# Tuning a minibinder against a DUF5335 family protein

Target, a DUF5335 family protein from Cyclobacteriaceae (possibly one domain of it): MGSRGKIENEHWQNKLKAFSSTNKGRMATIVALGMTIIENKAFNSVIYDPILKGNDLVLAVDGFVHMVNEPVEMYITQEFNDMVSILEILDQNGMTTFLKLL

Starting binder, 76 residues: DEIEKLIIEYIKASKALAKALNSGDEDDDDYVEKYKKARKEYKKAQKELYKVLKKKGVKEIILFIEFFFFVEEKKN

The two are predicted to dock like this:
């Protein structure tokens, strides 16, 4: 049984850094606007846009990226073994992106 | 058709942005310029695709995107 917890905004940068290093290489699926847009690719990182400033996130997997514009909330779902199974990102337009780890 | 073209453009732009992202670091002016160009094209492609996705319904578009990712993966 997993538990879903909100990541407080002041912790996003450190948590995303740890999330990226801990889960690198896990098979990932990205769902946006209720649809699977990237399926079964090795996860690389979730980072802030390094160049154009602001709060856009870059979700990087093997060979592809997906960007989330101006995130406002983030949630992590963890399994009973503390393995993260889902990173959920809500943006300023109310659209949700799920990064699902296998 | 029009959706297929938008999916192709999104995938192209996503691949190009991934390549640009991994090509250097923010201290390199050449890297910054390559990234900015790739990001601009990516945001344009994503915006057009999202516009169509909102109109057409999610299930139909998911099937097309999964097929195209499979095809692009085999080519590269």
């Amino acid at each position: 049984m997993g538990s879903r917890g909100k990541i407080e905004n002041e912790h996003w940068q450190n948590k995303l850094k740890a999330f990226s290093s801990t889960n690198k290489g896990r098979m990932a699926t990205i769902v946006a606007l209720g649809m699977t847009i990237i399926e079964n690719k090795a996860f690389n990182s979730v980072i802030y846009d390094p160049i154009l400033k602001g709060n856009d996130l870059v979700l990087a997997v093997d060979g592809f990226v997906h960007m989330v514009n101006e995130p406002v909330e983030m949630y992590i779902t963890q399994e009973f073994n503390d393995m993260v199974s889902i990173l959920e990102i809500l943006d300023q337009n109310g659209m949700t992106t799920f990064l699902k780890l296998l | 058709d029009e959706i297929e073209k938008l999916i192709i453009e999104y995938i192209k732009a996503s691949k190009a942005l991934a390549k640009a992202l991994n090509s250097g670091d923010e201290d390199d002016d050449d890297y910054v310029e390559k990234y900015k160009k790739a990001r601009k094209e990516y945001k344009k492609a994503q915006k057009e695709l999202y516009k169509v996705l909102k109109k057409k319904g999610v299930k139909e578009i998911i099937l097309f995107i999964e097929f195209f990712f499979f095809v692009e993966e085999k080519k590269n």

The site is mostly strand. Binder helices 1 and 2 meet the target's F64–M67 stretch, helix 2 also reaches target D49–D56, and helix 3 lies against target M35, I37 and I38. All structures and binding effects here come from a model, and experiments might disagree.

Each mutant is compared with the reference, the best design so far. Residues belong to the binder unless marked as the target's.

## V58A/E73F

Problem. On helix 3, V58 grazes target L33, G34 and M35, and E73 grazes target K41. What does V58A/E73F do?

Solution. Predicted binding is essentially unchanged, and the reference stays. Neither new residue keeps a steady contact, suggesting that these marginal positions contribute little here.

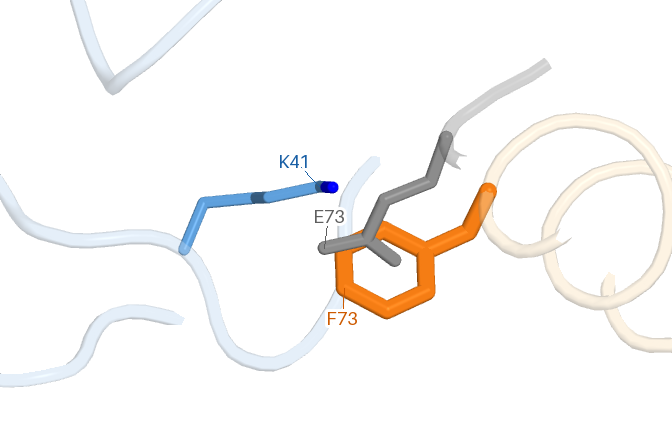
E73F near target K41, with the old side chain gray, the new one orange and target residues blue. Only one of the repeated predictions is pictured each time, with dashes for its possible hydrogen bonds; the text goes by what most predictions agree on, which may be fewer bonds.

## L21E/V32I

Problem. L21 on helix 1 rests on target P50, and V32 on helix 2 on target I51. How does L21E/V32I fare?

Solution. It comes out behind in the prediction. The binder shifts, bringing E21 against target I47 and I32 against target L52. A carboxylate probably suits that nonpolar neighbor poorly, though either swap could be responsible.

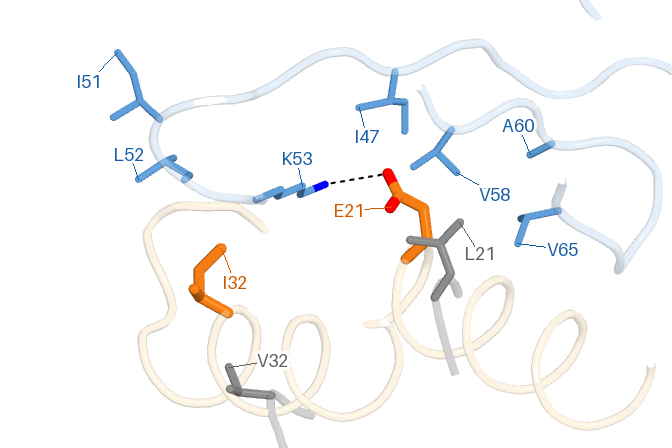
L21E/V32I with target I47, I51, L52 and nearby residues.

## I61K/I65S

Problem. On helix 3, I61 touches target M35, and I65 touches target M35 and I37. What follows from the polar pair I61K/I65S?

Solution. Predicted binding is stronger, and this mutant becomes the reference. K61 has no steady partner and S65 only brushes target E39, so their own contacts do not explain the gain. Elsewhere, Y42 gains a hydrogen bond to target H66, A18 meets target G63 and Y35 meets target P50. The other helices may be seating better.

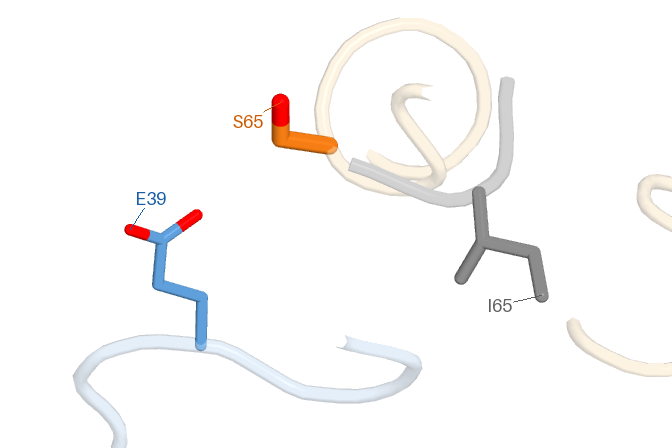
I65S near target E39, with the old binder overlaid on the new pose.

## Y42E/E72D

Problem. Y42 on helix 2 lies against target H66 and M67, hydrogen-bonding to the former and to the latter's backbone. E72 on helix 3 forms a salt bridge with target K41 and touches target F64. What does Y42E/E72D do?

Solution. The pair is predicted to impair binding. E42 retains only the backbone bond, and the shorter D72 loses steady contact. Glutamate probably cannot replace a ring that supplies both packing and hydrogen bonding.

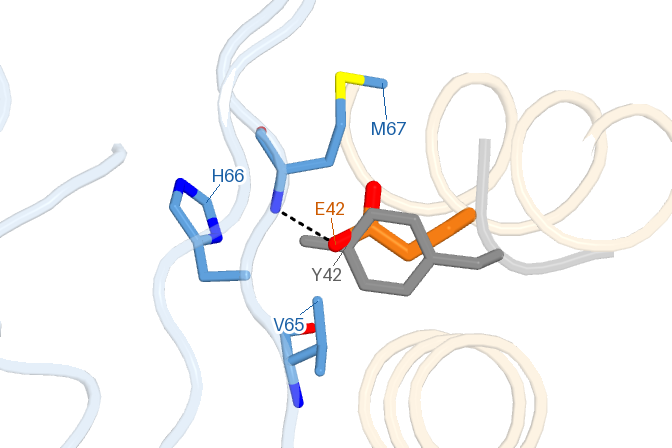
Y42E beside target V65, H66 and M67.

## Y10F/L17I

Problem. On helix 1, Y10 hydrogen-bonds to target H66, while L17 sits against target V65 and M67. How does Y10F/L17I compare?

Solution. The predicted loss is large. F10 lacks the hydroxyl and merely skims the target, while I17 keeps target V65 but not M67. Both the missing bond and the altered side-chain shape may matter.

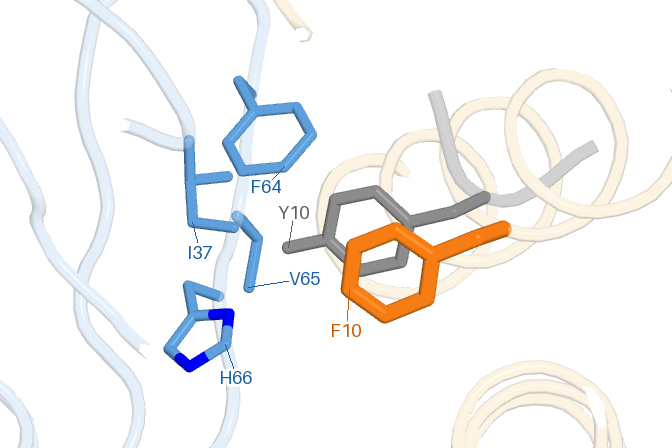
Y10F with target I37, F64, V65 and H66.

## L17E/Q46D/Y50V

Problem. L17 covers target V65 and M67. On helix 2, Q46 hydrogen-bonds to target M67's backbone, and Y50 touches target L33 and M95 while bonding to target H66. What happens with L17E/Q46D/Y50V?

Solution. Predicted binding is far weaker. The model cannot place the binder reliably, so no new contacts can be read. Charging a nonpolar contact while shortening hydrogen-bonding side chains plausibly removes too much support.

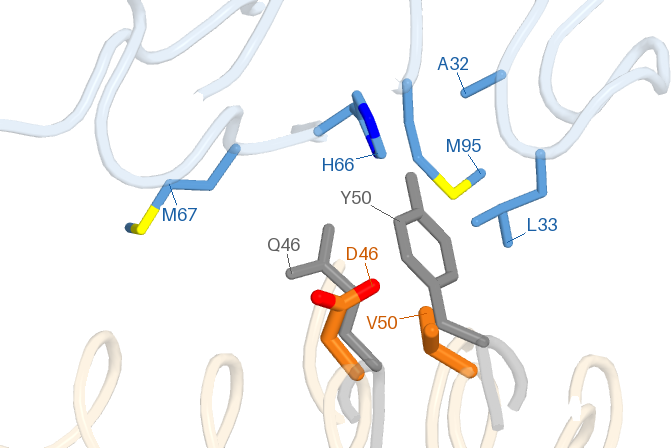
Y50V and Q46D with target A32, L33, H66, M67 and M95.

## A18V/F64L

Problem. A18 on helix 1 touches target G63 and F64. The binder's own F64, on helix 3, lies on target M35 and I37. What does A18V/F64L do?

Solution. The mutant falls far behind in the prediction. V18 adds contact with target V65, but L64 has no steady partner and F68 leaves target I37. Lost aromatic packing on helix 3 is a plausible cause, although valine's low helix propensity could contribute.

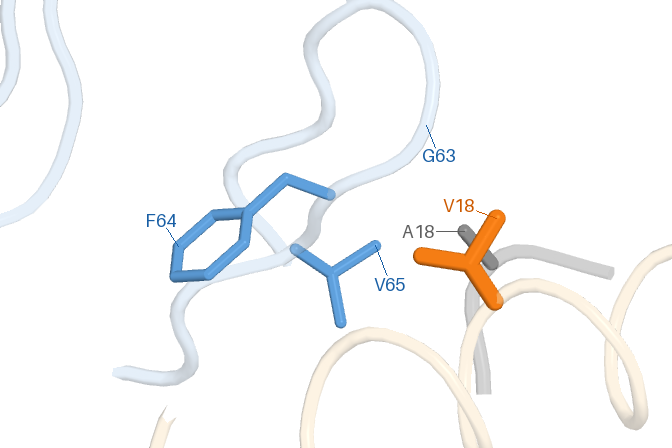
A18V against target G63, F64 and V65.

## Y10W/R39G

Problem. Y10 bonds to target H66. R39 on helix 2 forms salt bridges with target D49 and D56 and lies along target L52 and M67. How does Y10W/R39G fare?

Solution. Predicted binding is weaker. W10 rests on target I37 without the hydrogen bond, and G39 scarcely reaches target M67. Glycine leaves the acidic patch without its partner and may also loosen the helix.

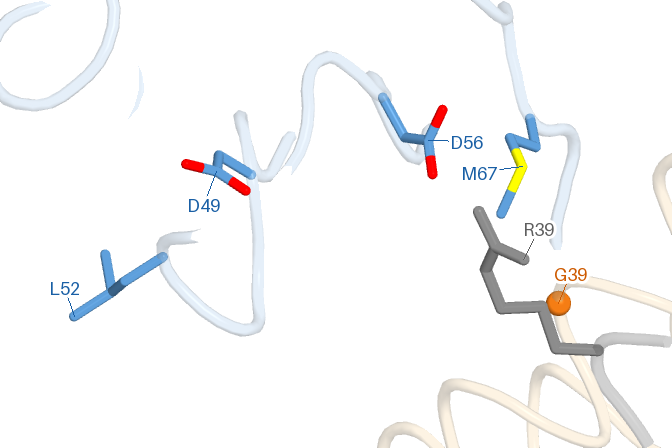
R39G with target D49, L52, D56 and M67.

## Y10H/L17M/Y42L

Problem. Y10 and Y42 both hydrogen-bond to target H66, and L17 touches target V65 and M67. What follows from Y10H/L17M/Y42L?

Solution. The result is a predicted loss. H10 only grazes target H66, M17 keeps just target V65, and L42 settles on target V65 and M67. Nonpolar contact apparently does not make up for the tyrosines' hydrogen bonds.

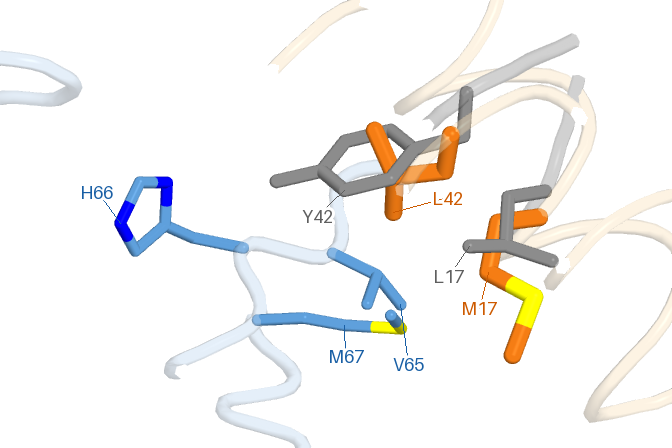
Y42L and L17M beside target V65, H66 and M67.

## L17H/L21F/S65A

Problem. L17 meets target V65 and M67, L21 meets target P50, and S65 brushes target E39. What does L17H/L21F/S65A do?

Solution. It is predicted to impair binding severely. In a shifted pose, H17 keeps only target M67, F21 reaches target I47 and V58, and A65 has no steady contact. I11 and K15 both leave target F64, suggesting that the new rings unseat helix 1.

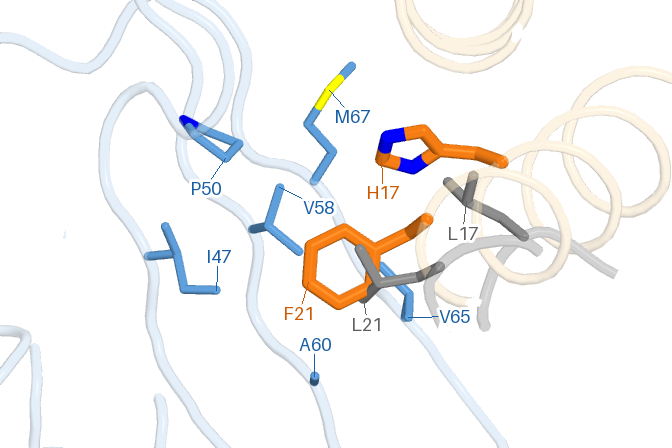
L21F and L17H with target I47, P50, V58, A60, V65 and M67.

## E26P/F68Y

Problem. Loop residue E26 touches target P50 and forms a salt bridge with target K53. F68 on helix 3 contacts target I37, I38, K41 and F64. How does E26P/F68Y compare?

Solution. The prediction is about level, so the reference stays. P26 rests on target I51, while Y68 keeps target K41 and F64 and hydrogen-bonds to target I37's backbone. New contacts may simply offset lost ones.

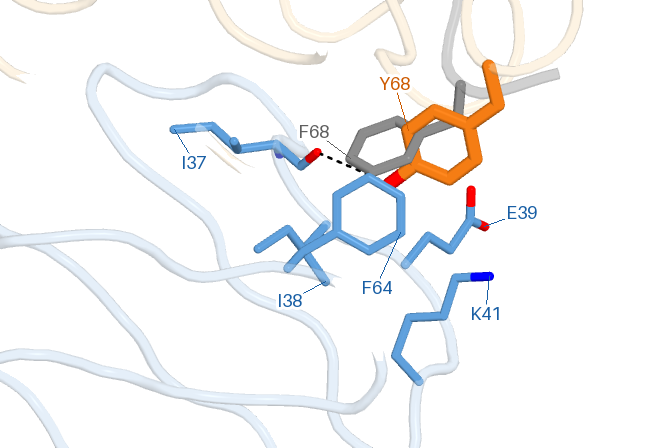
F68Y with target I37, I38, E39, K41 and F64.

## L21I/R39K/E72K

Problem. L21 touches target P50, R39 pairs with target D49 and D56, and E72 pairs with target K41. What happens with L21I/R39K/E72K?

Solution. This mutant comes out behind in the prediction. I21 moves to target V58, K39 keeps the salt bridge to target D56 but not D49, and K72 has no steady contact. Lysine may be a poor substitute for arginine's broad charged group, and target K41 may repel K72.

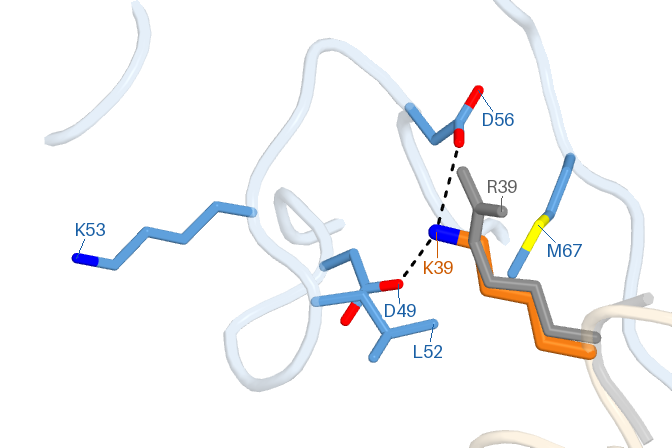
R39K with target D49, L52, K53, D56 and M67.

## L17I/E72K

Problem. L17 lies on target V65 and M67, and E72 contacts target K41 and F64. What does L17I/E72K do?

Solution. Predicted binding is much weaker. I17 keeps both partners, K72 keeps neither, and Y35 loses target D49. Both mutants carrying L17I show large predicted losses, hinting that branching near the backbone fits badly here, though neither isolates the swap.

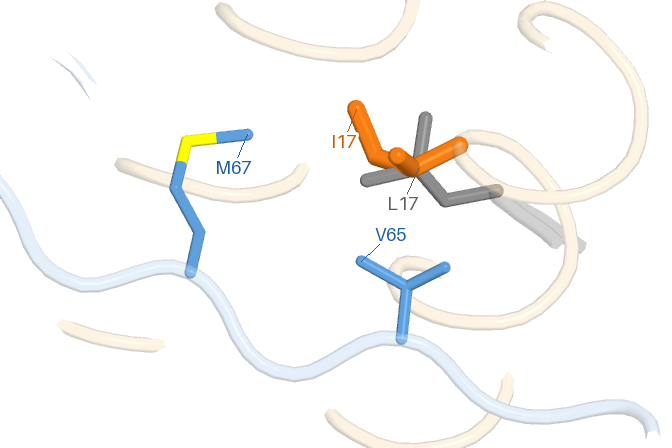
L17I against target V65 and M67.

## A18W/K43R/E72V

Problem. A18 touches target G63 and F64, K43 on helix 2 forms a salt bridge with target D56, and E72 contacts target K41 and F64. How does A18W/K43R/E72V fare?

Solution. It is predicted to improve binding and becomes the reference. The pose shifts, and W18 spreads across target N44 and A60 through V65. R43 lies on target M67 and hydrogen-bonds to target N69, V72 keeps target F64, and S14 gains a backbone-to-backbone bond with target V65.

The broad indole contact is an appealing explanation, but the swaps share the credit. The old salt bridges at 43 and 72 appear dispensable in this combination.

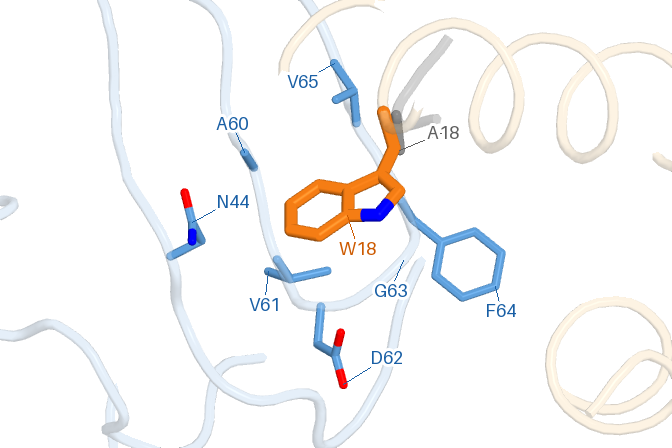
A18W against target N44 and A60 through V65.

## Y50F/F68L

Problem. Y50 touches target L33 and M95 and bonds to target H66, while F68 now rests on target I37. What follows from Y50F/F68L?

Solution. Predicted binding weakens. F50 contacts target A32, L33 and H66 but cannot make the hydrogen bond, and L68 still touches target I37. The missing hydroxyl is a likely contributor, though the smaller side chain at 68 may also count.

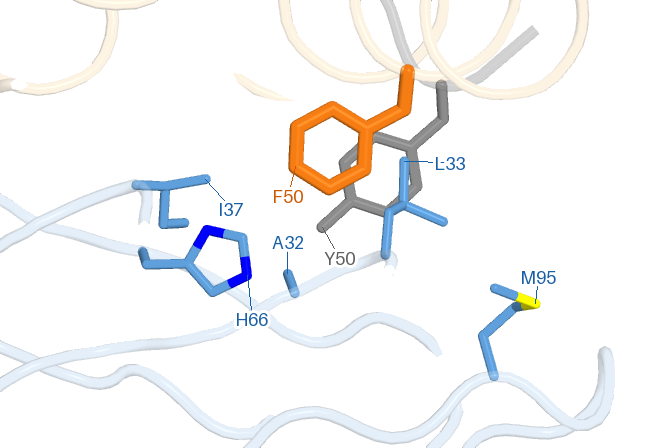
Y50F with target A32, L33, I37, H66 and M95.

## L21I/Y35T/R43Q

Problem. L21 now touches target I47, Y35 on helix 2 touches target K53, and R43 contacts target M67 and N69. What does L21I/Y35T/R43Q do?

Solution. The outcome is a predicted loss. I21 only skims target V58 and V65, T35 loses steady contact, and Q43 keeps target M67 but bonds to target D56 instead of N69. W18 also leaves target N44 and A60, so these swaps may weaken the support that holds it there.

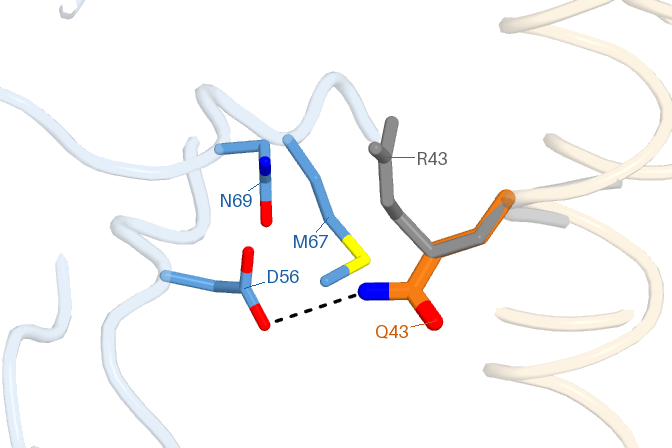
R43Q with target D56, M67 and N69.

## K15V/Y50W/K61Y

Problem. K15 on helix 1 lies on target F64, and Y50 bonds to target H66. K61 now touches target L33 and M35 and bonds to the former's backbone. How does K15V/Y50W/K61Y compare?

Solution. It lands far behind in the prediction. V15 keeps target F64, W50 contacts target L33, I37 and H66, and Y61 keeps only target M35. The hydrogen bonds from 50 and 61 are gone, and added ring surface apparently cannot compensate.

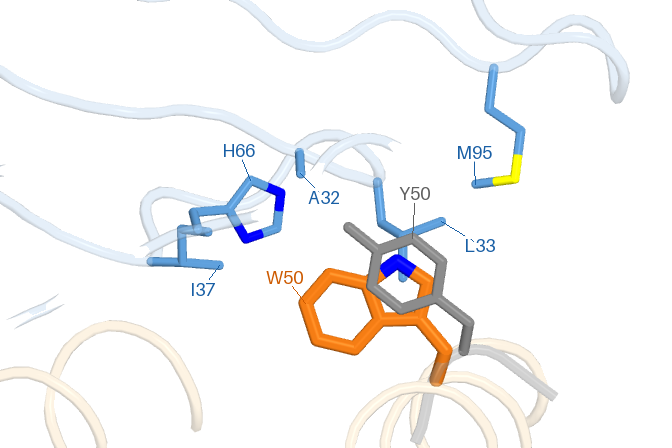
Y50W with target A32, L33, I37, H66 and M95.

## S14D/L17F/R39F

Problem. S14 on helix 1 hydrogen-bonds to target V65's backbone, and L17 lies on target V65 and M67. R39 pairs with target D56, bonds to target K53's backbone and touches target M67. What happens with S14D/L17F/R39F?

Solution. Predicted binding drops sharply, and no dependable pose emerges. Plausibly, aspartate cannot donate serine's side-chain hydrogen bond, F17 fits poorly and F39 leaves target D56 unpaired.

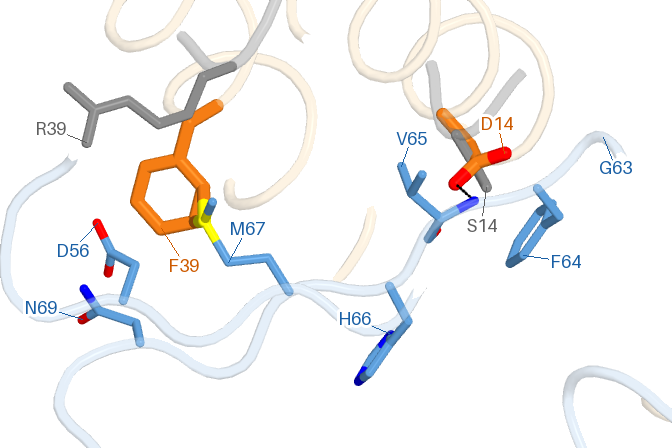
R39F and S14D with target D56, G63 through M67, and N69.

## The resulting design

The best design combines I61K/I65S with A18W/K43R/E72V. Its modelled interface is confident, and its predicted binding is far stronger than the starting binder's.

Final sequence: DEIEKLIIEYIKASKALWKALNSGDEDDDDYVEKYKKARKEYRKAQKELYKVLKKKGVKEKILFSEFFFFVVEKKN

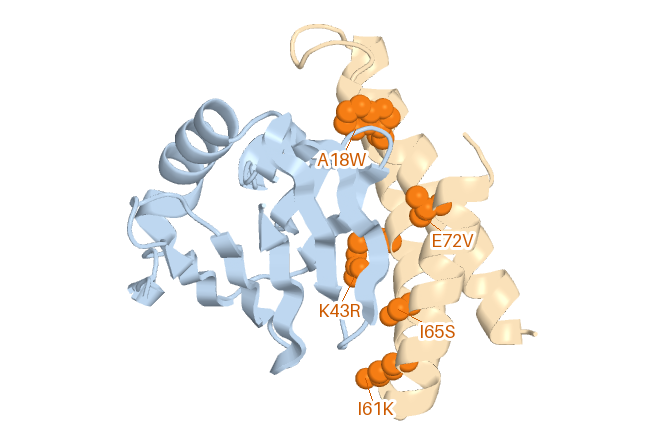
The final complex, with the target pale blue, the binder pale orange and side chains that differ from the start as orange spheres.

## What this target wants

The predictions favor a binder centered on the target's F64–M67 strand, although swaps made in groups leave individual roles uncertain. On helix 1, they favor a small hydrogen-bond donor at 14, leucine at 17 and 21, and tryptophan at 18. Tyrosines at 10, 42 and 50 surround target H66 with hydrogen bonds, and Q46 reaches target M67's backbone.

Arginine suits 39, facing acidic target D56, and 43, reaching target M67 and N69. On helix 3, the predictions favor aromatic rings at 64 and 68 near target M35 and I37, alongside polar K61 and S65, which bond to the target's backbone in the final model. Valine is accommodated at 72.

They argue against replacing the tyrosines around target H66, even with other rings, against reshaping or charging L17 and L21, and against removing arginine from 39.